# Substitutions in a minibinder against a carboxypeptidase regulatory-like domain protein

The target is a carboxypeptidase regulatory-like domain-containing protein from Planctomycetota.

Target sequence: MVGMIMKRRNLPGVAAVLLLLTSGCSNGPFDIVSVSGDVLYEDGEPLPLGDYQIKFVPKVESPDGKSHARVATGIVGADGKIQSVTSYKYNDGLVVGEHAVYLKLAGGPNAKAAPVEYMRSKTTPLTVDVSASRQLAIRIPRP

Starting binder: LSVDVDENGITIIFPAEFKKEMGLEPTLPYANVYVDDKGDLGYDLNKDLPKKARKEVKKAIKKGKKEYKKHYA

Predicted complex (target, then binder):
């Protein structure tokens, strides 16, 4: 398309510009806020794992029945610190509202680091309410 | 490297030995896999993911996508 070759020269990053436009077009019926925090046992110790993932399933109702808030992925370090939370773009945070939280642990011995109900979205008792606090304090009982 | 599938999509699990072999930082999010508004799986790969590792991740996503469709679509 001639428009892309619209390398009106100083657009050598036309792909980057296009990427920015695409990012700006990321449909915003949802407010997304950056978050931070940790995942620890109730006694304050981190789970005895290396880095692992957690999932945030939004409980936010679709405003039009077609747009649905995405499940977000959190990366948790060995010290229990949340390193990033990604909903739509790397480390953009969470959709405002309530989320169910569940753990994605590697199999084998690591799968026993937490009670099994905390590992599925349908059974997890964990919730976070991002509108109330953007500092997440996620606490897991010992199994 | 392995893939885990549930009703919310797929998760790519990077074992420590895979990260070491590929020179990956332990906590960088190298792959984001999501379910879009149409119920289809999409993904974004981090630009810092080495070419060789990128191939392995795409292969895992393809496998997980088949399994997801089989069980949840």
């Amino acid at each position: 398309m001639v428009g892309m070759i619209m390398k009106r020269r100083n657009l050598p990053g036309v792909a980057a510009v296009l990427l920015l436009l695409t990012s700006g077009c990321s449909n915003g019926p949802f407010d997304i806020v950056s978050v931070s925090g940790d995942v620890l046992y109730e006694d304050g110790e981190p789970l005895p794992l290396g880095d692992y993932q957690i999932k945030f399933v939004p409980k936010v109702e679709s405003p039009d029945g077609k747009s649905h808030a995405r499940v977000a992925t959190g990366i948790v370090g060995a010290d229990g610190k949340i390193q990033s939370v990604t909903s739509y773009k790397y480390n953009d945070g969470l959709v405002v509202g309530e989320h169910a939280v569940y753990l994605k642990l590697a199999g084998g011995p690591n799968a026993k680091a937490a009670p099994v109900e905390y590992m599925r979205s349908k059974t997890t008792p964990l919730t976070v309410d991002v509108s109330a606090s953007r500092q997440l304090a996620i606490r897991i009982p010992r199994p | 490297l392995s893939v885990d599938v549930d009703e919310n999509g797929i998760t790519i699990i990077f074992p420590a030995e895979f990260k070491k072999e590929m020179g990956l930082e332990p906590t960088l999010p190298y792959a984001n896999v999501y379910v879009d508004d149409k119920g289809d799986l999409g993904y974004d790969l981090n630009k810092d993911l080495p070419k060789k590792a990128r191939k392995e991740v795409k292969k895992a996503i393809k496998k997980g996508k088949k399994e997801y469709k089989k069980h949840y679509a």

All structures and binding changes here are computed predictions, not measurements.

## The binder's second strand and the loops after its first helix

Q: Binder Ile12, in the second strand, makes a backbone hydrogen bond with target Gln53. What does I12N do?

A: The design is predicted to bind far worse than the parent sequence, meaning the best design so far. No reliable bound structure emerges. Asparagine could make the same backbone bond, so the hydrophobic side chain may be needed to hold the strand in place.

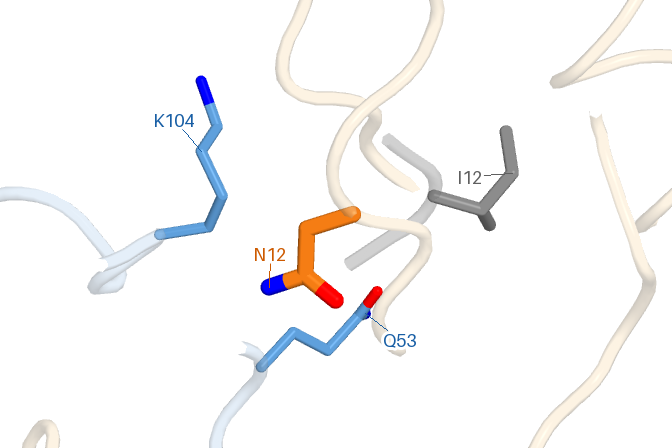
I12N laid onto the parent's pose near target Gln53 and Lys104, with the old side chain gray, the new one orange and target residues blue. Throughout, dashed lines are the polar contacts of just the one model drawn; the text goes by what most predictions agree on, which may be fewer bonds.

Q: Binder Leu28 has no steady target contact, while Tyr34 rests against target Arg70. How do L28Y and Y34D fare together?

A: Predicted binding is worse, and the pair is dropped. The binder sits differently, with Tyr28 against target Tyr90 and Asp34 against target Val71. Losing the aromatic ring beside the arginine may matter, but either substitution could be responsible.

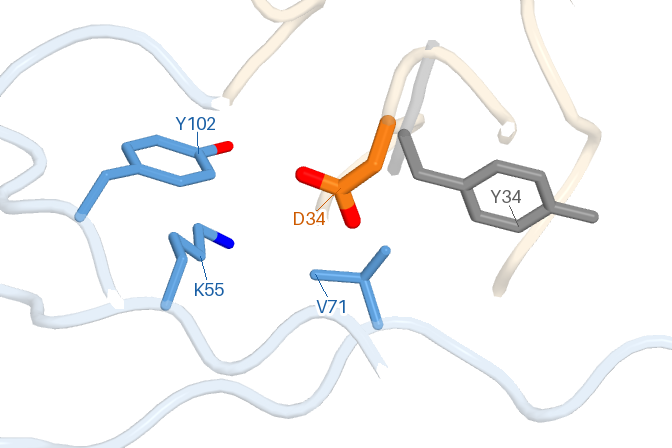
Y34D with target Lys55, Val71 and Tyr102, the old binder laid onto the new pose.

Q: Gly23, in the loop after the binder's first helix, has no lasting contact with the target. What follows from G23K?

A: This design is predicted to bind far better and becomes the parent sequence. Lys23 also makes no steady contact, although binder Pro29 now meets target Ile75. Replacing a flexible glycine may settle the loop, but the contacts do not explain so large a gain.

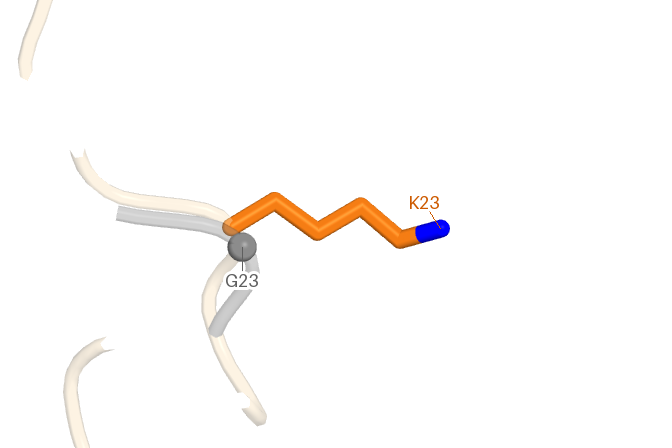
G23K, with no target residue close enough to be drawn.

Q: Binder Ile12 starts out with its backbone bond to target Gln53. What about I12T?

A: It is predicted to bind far worse and is discarded. The model cannot place it with confidence. Threonine keeps isoleucine's branching but is smaller and polar, so both substitutions here suggest a need for hydrophobic bulk.

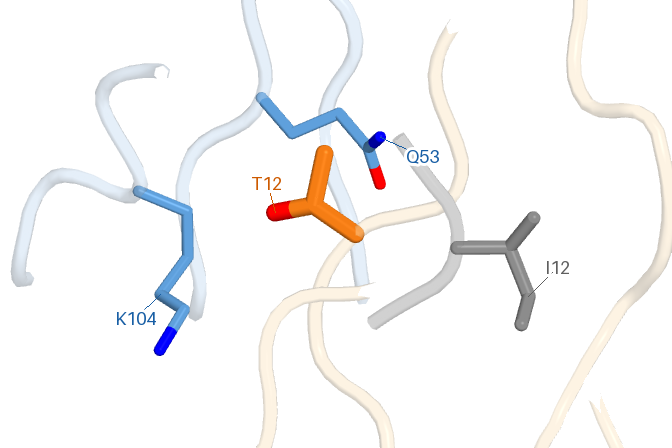
I12T laid onto the parent's pose, with target Gln53 and Lys104.

## The surface around target Ile75 and Tyr90

Q: Binder Met22 has no regular target partner, and Thr27 lies against target Asp51, Ile75 and Gln83. What is the effect of M22L with T27V?

A: The pair is predicted to bind worse and is not kept. Val27 retains threonine's partners, and Leu22 finds none. Binder Leu28 reaches target Tyr90, but Asn32, Asp44 and Asn46 lose interactions with that tyrosine, including backbone hydrogen bonds. Those losses may explain the decline, whichever substitution causes them.

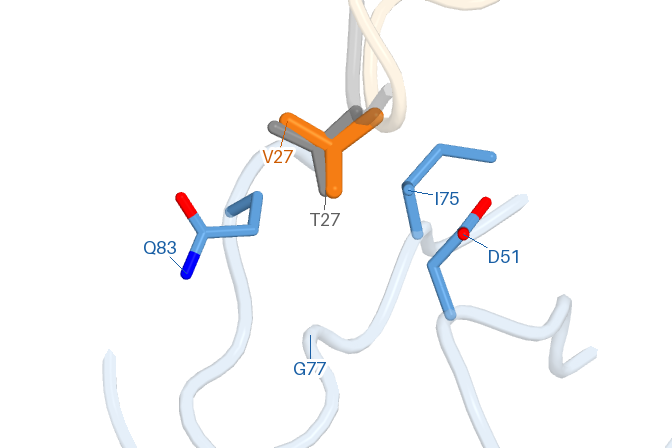
T27V with target Asp51, Ile75, Gly77 and Gln83.

Q: Pro29, in a binder loop, nestles against target Ile75 and Tyr90. How does P29I compare?

A: Binding is predicted to be worse, so proline stays. Ile29 keeps both partners and adds target Thr73, but binder Thr27 leaves target Ile75 and binder Asn32 leaves target Thr86. Proline's rigid ring probably shapes the loop so that its neighbors can reach the target.

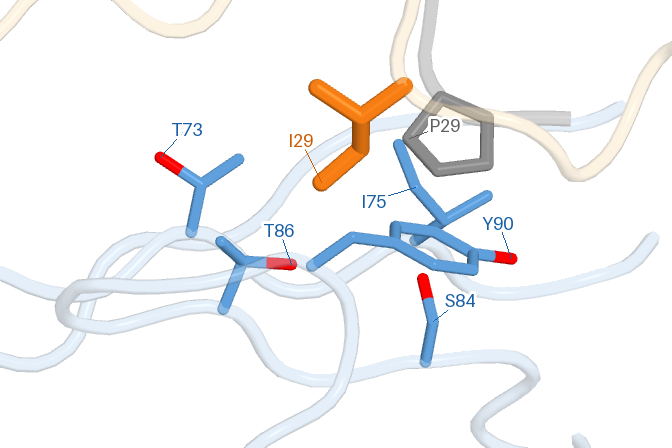
P29I with target Thr73, Ile75, Ser84, Thr86 and Tyr90.

Q: Asn32, in the binder's third strand, contacts target Thr86 and Tyr90. What happens with N32D?

A: The design is predicted to bind worse and is set aside. Asp32 only grazes Thr86, and binder Asp44 and Asn46 lose their backbone hydrogen bonds with target Tyr90. Aspartate has asparagine's shape but is charged and lacks its hydrogen-bond donor, which may suit this uncharged patch poorly.

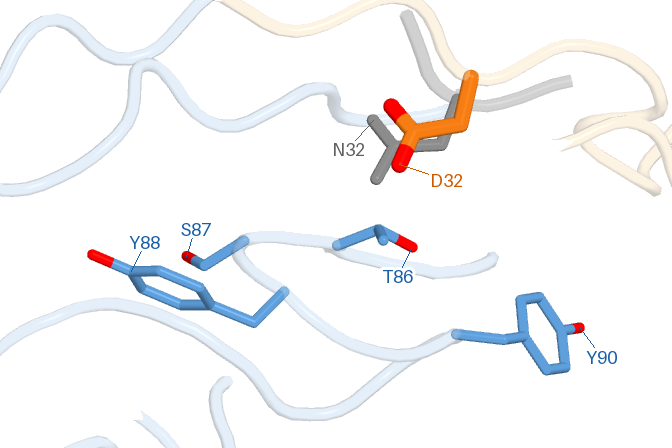
N32D with target Thr86, Ser87, Tyr88 and Tyr90.

## The target's lysines and the flanking loops

Q: Binder Asp6 hydrogen-bonds to target Tyr102 and forms a salt bridge with target Lys104. Binder Leu45 has a backbone hydrogen bond with target Tyr90. What do D6N and L45A do?

A: Together they are predicted to bind far worse, and neither is retained. No dependable pose is found. Asparagine cannot form the salt bridge, and alanine removes bulk that may support the fourth strand, so either could be at fault.

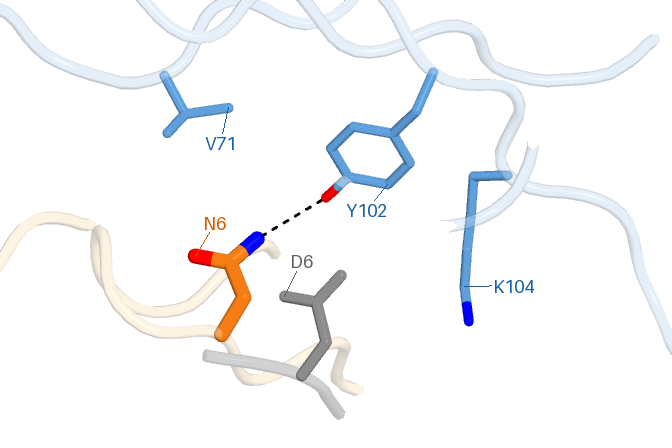
D6N with target Val71, Tyr102 and Lys104.

Q: Binder Thr27 touches target Asp51, Ile75 and Gln83, while Asn46 lies against target Tyr90 and shares a backbone hydrogen bond with it. How does T27P with N46F fare?

A: Predicted binding is far worse, and the parent sequence stands. Pro27 keeps only Gln83, and Phe46 touches target Thr86 and Tyr90 without the backbone bond. Binder Tyr30 gains target Thr73, Ile75 and Thr86, but binder Pro29 loses both its partners and Asn32 leaves Tyr90. The new contacts apparently cannot replace the original loop arrangement.

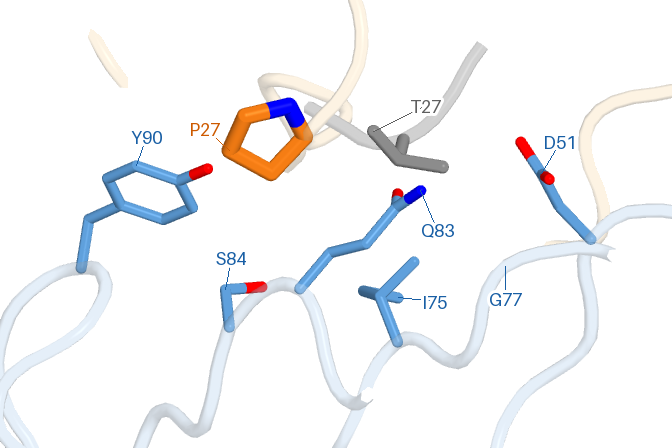
T27P with target Asp51, Ile75, Gly77, Gln83, Ser84 and Tyr90.

Q: Thr11, in the binder's second strand, sits against target Lys55 and Lys104 and hydrogen-bonds to Lys55. Binder Ala31 just brushes target Tyr90. What comes of T11D with A31V?

A: The design is predicted to bind better, and both substitutions enter the parent sequence alongside G23K. Asp11 forms salt bridges with both lysines, while Val31 still only brushes Tyr90. Charge pairing is a plausible reason, though this design cannot separate the two effects.

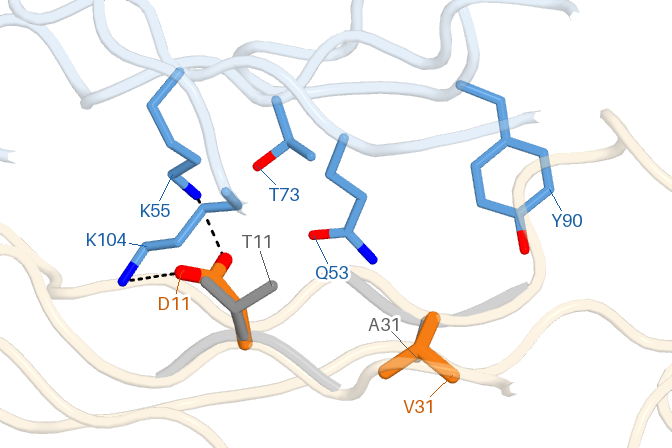
T11D and A31V with target Gln53, Lys55, Thr73, Tyr90 and Lys104.

Q: Binder Lys19, in the first helix, forms a salt bridge with target Asp51. Binder Asp37 touches target Ser67 and hydrogen-bonds to the backbone of target His68. What about K19E with D37S?

A: This pair is predicted to bind far worse and is dropped. Its placement on the target is uncertain. Glu19 would face a like charge, and the shorter Ser37 might miss His68, but their shares of the loss are unknown.

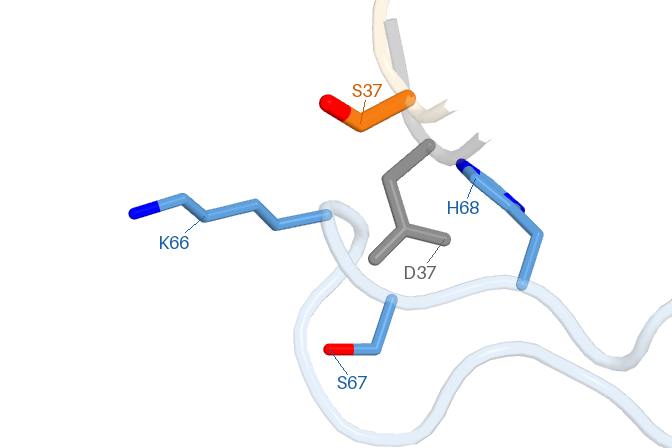
D37S laid onto the parent's pose, with target Lys66, Ser67 and His68.

Q: Binder Asn46 holds target Tyr90 through close contact and a backbone hydrogen bond. What does N46Y do alone?

A: It is predicted to bind far worse, so asparagine remains. No credible complex results. A large ring may obstruct the close backbone approach, consistent with the bond missing from the Phe46 design.

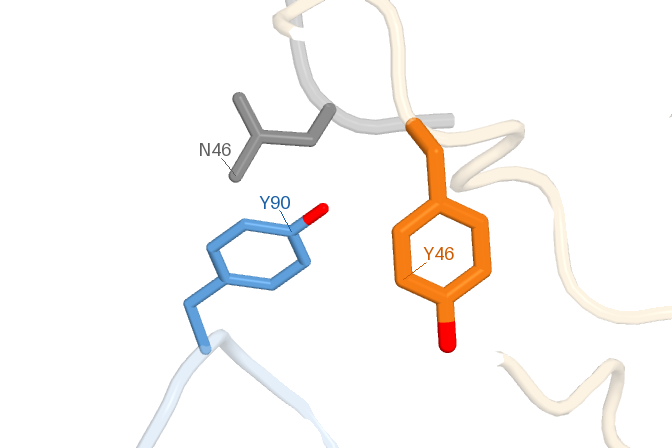
N46Y laid onto the parent's pose, with target Tyr90.

Q: Binder Asp11 forms salt bridges with target Lys55 and Lys104. How does D11N compare?

A: The prediction is for worse binding, and aspartate is kept. Asn11 touches and hydrogen-bonds to Lys55 alone, and binder Asp4 no longer lies against target Lys104. Binder Glu7 gains a hydrogen bond to target Ser121, and binder Ile13 meets target Ala106, evidently without compensating. Since the side chain's shape hardly changes, this points to the value of negative charge at position 11.

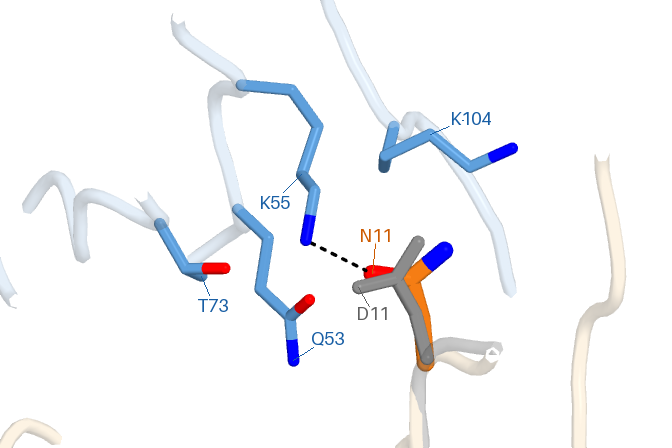
D11N with target Gln53, Lys55, Thr73 and Lys104.

## The loops facing target Ser121 and Tyr90

Q: Binder Asn8 touches target Val71 and hydrogen-bonds to target Tyr102 and Ser121. Binder Asn46 has its contact and backbone bond with target Tyr90. What follows from N8Q with N46S?

A: The design is predicted to bind worse and goes no further. Ser46 preserves the Tyr90 interactions. Gln8 touches target Val57, Val71, Tyr102 and Ser121, but loses the hydrogen bond to Tyr102. Binder Glu7 gains a bond to target Ser121, while Thr27 leaves target Asp51 and Pro29 leaves target Ile75. Glutamine may be too long here, though serine could also contribute.

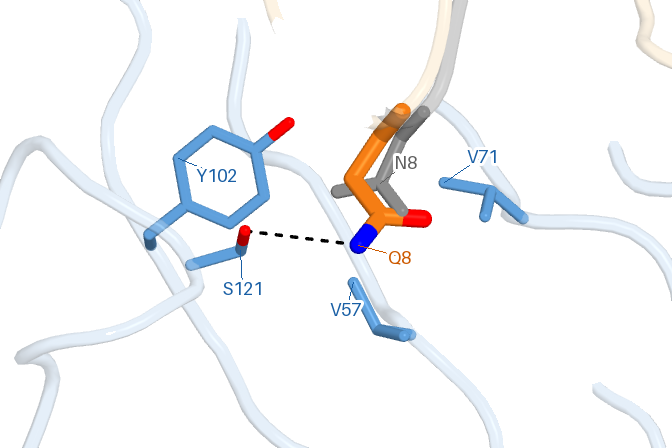
N8Q with target Val57, Val71, Tyr102 and Ser121.

Q: Binder Glu7 lies against target Lys122, and Pro29 against target Ile75, Ser84 and Tyr90. What is the result of E7K with P29S?

A: Far worse binding is predicted, and both are discarded. The model settles on no trustworthy pose. Lys7 may repel target Lys122, and Ser29 gives up proline's rigidity, as Ile29 did. Either could account for the result.

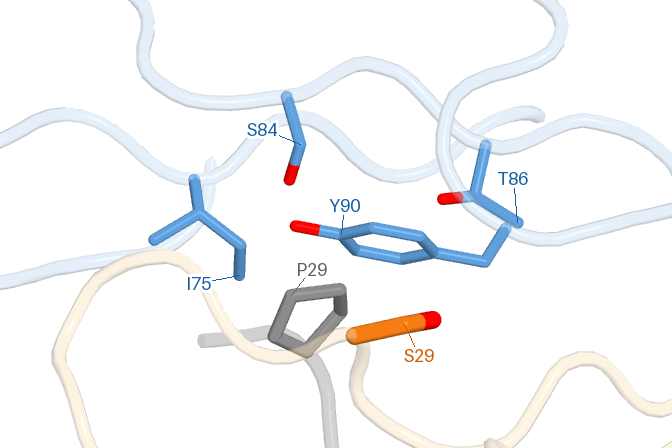
P29S with target Ile75, Ser84, Thr86 and Tyr90.

Q: Binder Tyr30 shares a backbone hydrogen bond with target Tyr90, which binder Leu45 touches only lightly. How do Y30K and L45V fare?

A: They are predicted to bind far worse and are not carried forward. Neither new residue holds a steady target contact. Binder Glu7 gains a bond to target Ser121, but Thr27 loses target Asp51 and Ile75, and Pro29 also loses Ile75. One or both original side chains may brace this region of the binder.

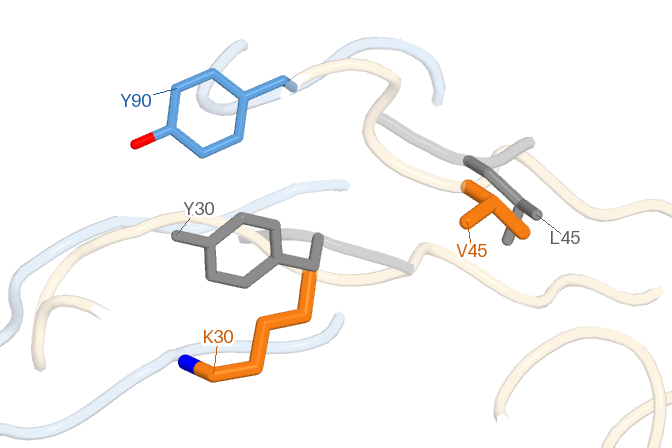
Y30K and L45V with target Tyr90.

Q: Binder Asp11 pairs with target Lys55 and Lys104, and Asn46 contacts and bonds with target Tyr90. What happens with D11T and N46D?

A: The design is predicted to bind far worse, leaving the parent sequence unchanged. Thr11 touches both lysines without salt bridges, and Asp46 has no steady partner. Binder Lys19 loses its salt bridge to target Asp51, and Thr27 leaves target Asp51 and Ile75. New contacts from binder Glu7, Leu28 and Tyr30 do not appear to compensate. Both substitutions plausibly contribute.

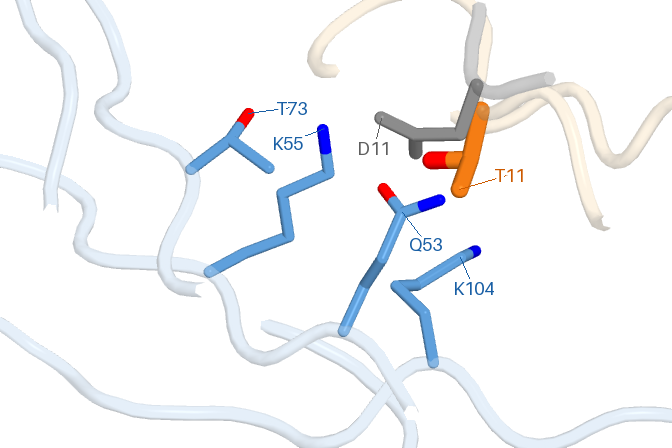
D11T with target Gln53, Lys55, Thr73 and Lys104.

## What the target wants from a binder

The best design carries T11D, G23K and A31V. It is predicted to bind far better than the starting binder, with a confidently modelled interface.

Final binder: LSVDVDENGIDIIFPAEFKKEMKLEPTLPYVNVYVDDKGDLGYDLNKDLPKKARKEVKKAIKKGKKEYKKHYA

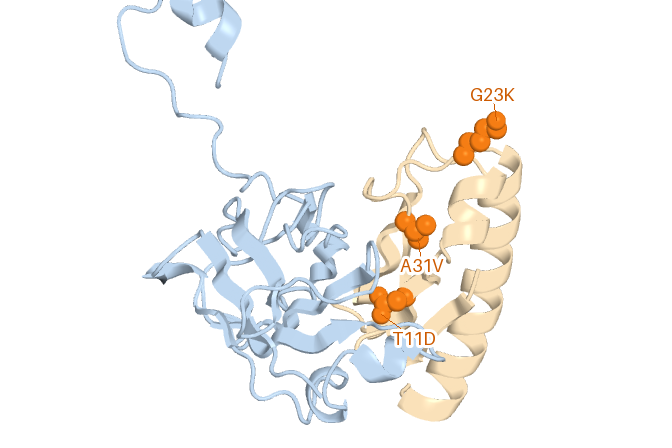
The whole final complex, with the target pale blue, the binder pale orange and side chains that differ from the start shown as orange spheres.

The predictions favor acidic side chains facing the target's lysines: binder Asp4 and Asp6 at Lys104, and Asp11 at both Lys55 and Lys104. Nearby they favor hydrophobic Ile12, whose backbone bonds with target Gln53, and short, polar Asn8 at target Tyr102 and Ser121.

Around target Ile75, Thr86 and Tyr90, the favored binder has Thr27, a rigid Pro29, Tyr30 and neutral amides at 32 and 46, preserving backbone hydrogen bonds with Tyr90. Lysine is preferred to glycine at binder position 23 despite having no steady target contact, while the separate value of Val31 is unknown. Binder Glu7, Lys19, Tyr34 and Asp37 meet target Lys122, Asp51, Arg70 and His68 respectively, but each is changed only in a pair, so their individual importance is less certain.

The predictions argue against small polar residues at binder position 12, loss of charge at 11, replacing proline at 29, aspartate at 32 and aromatic bulk at 46. Extra contacts tend not to help when they displace the existing ones around target Ile75 and Tyr90.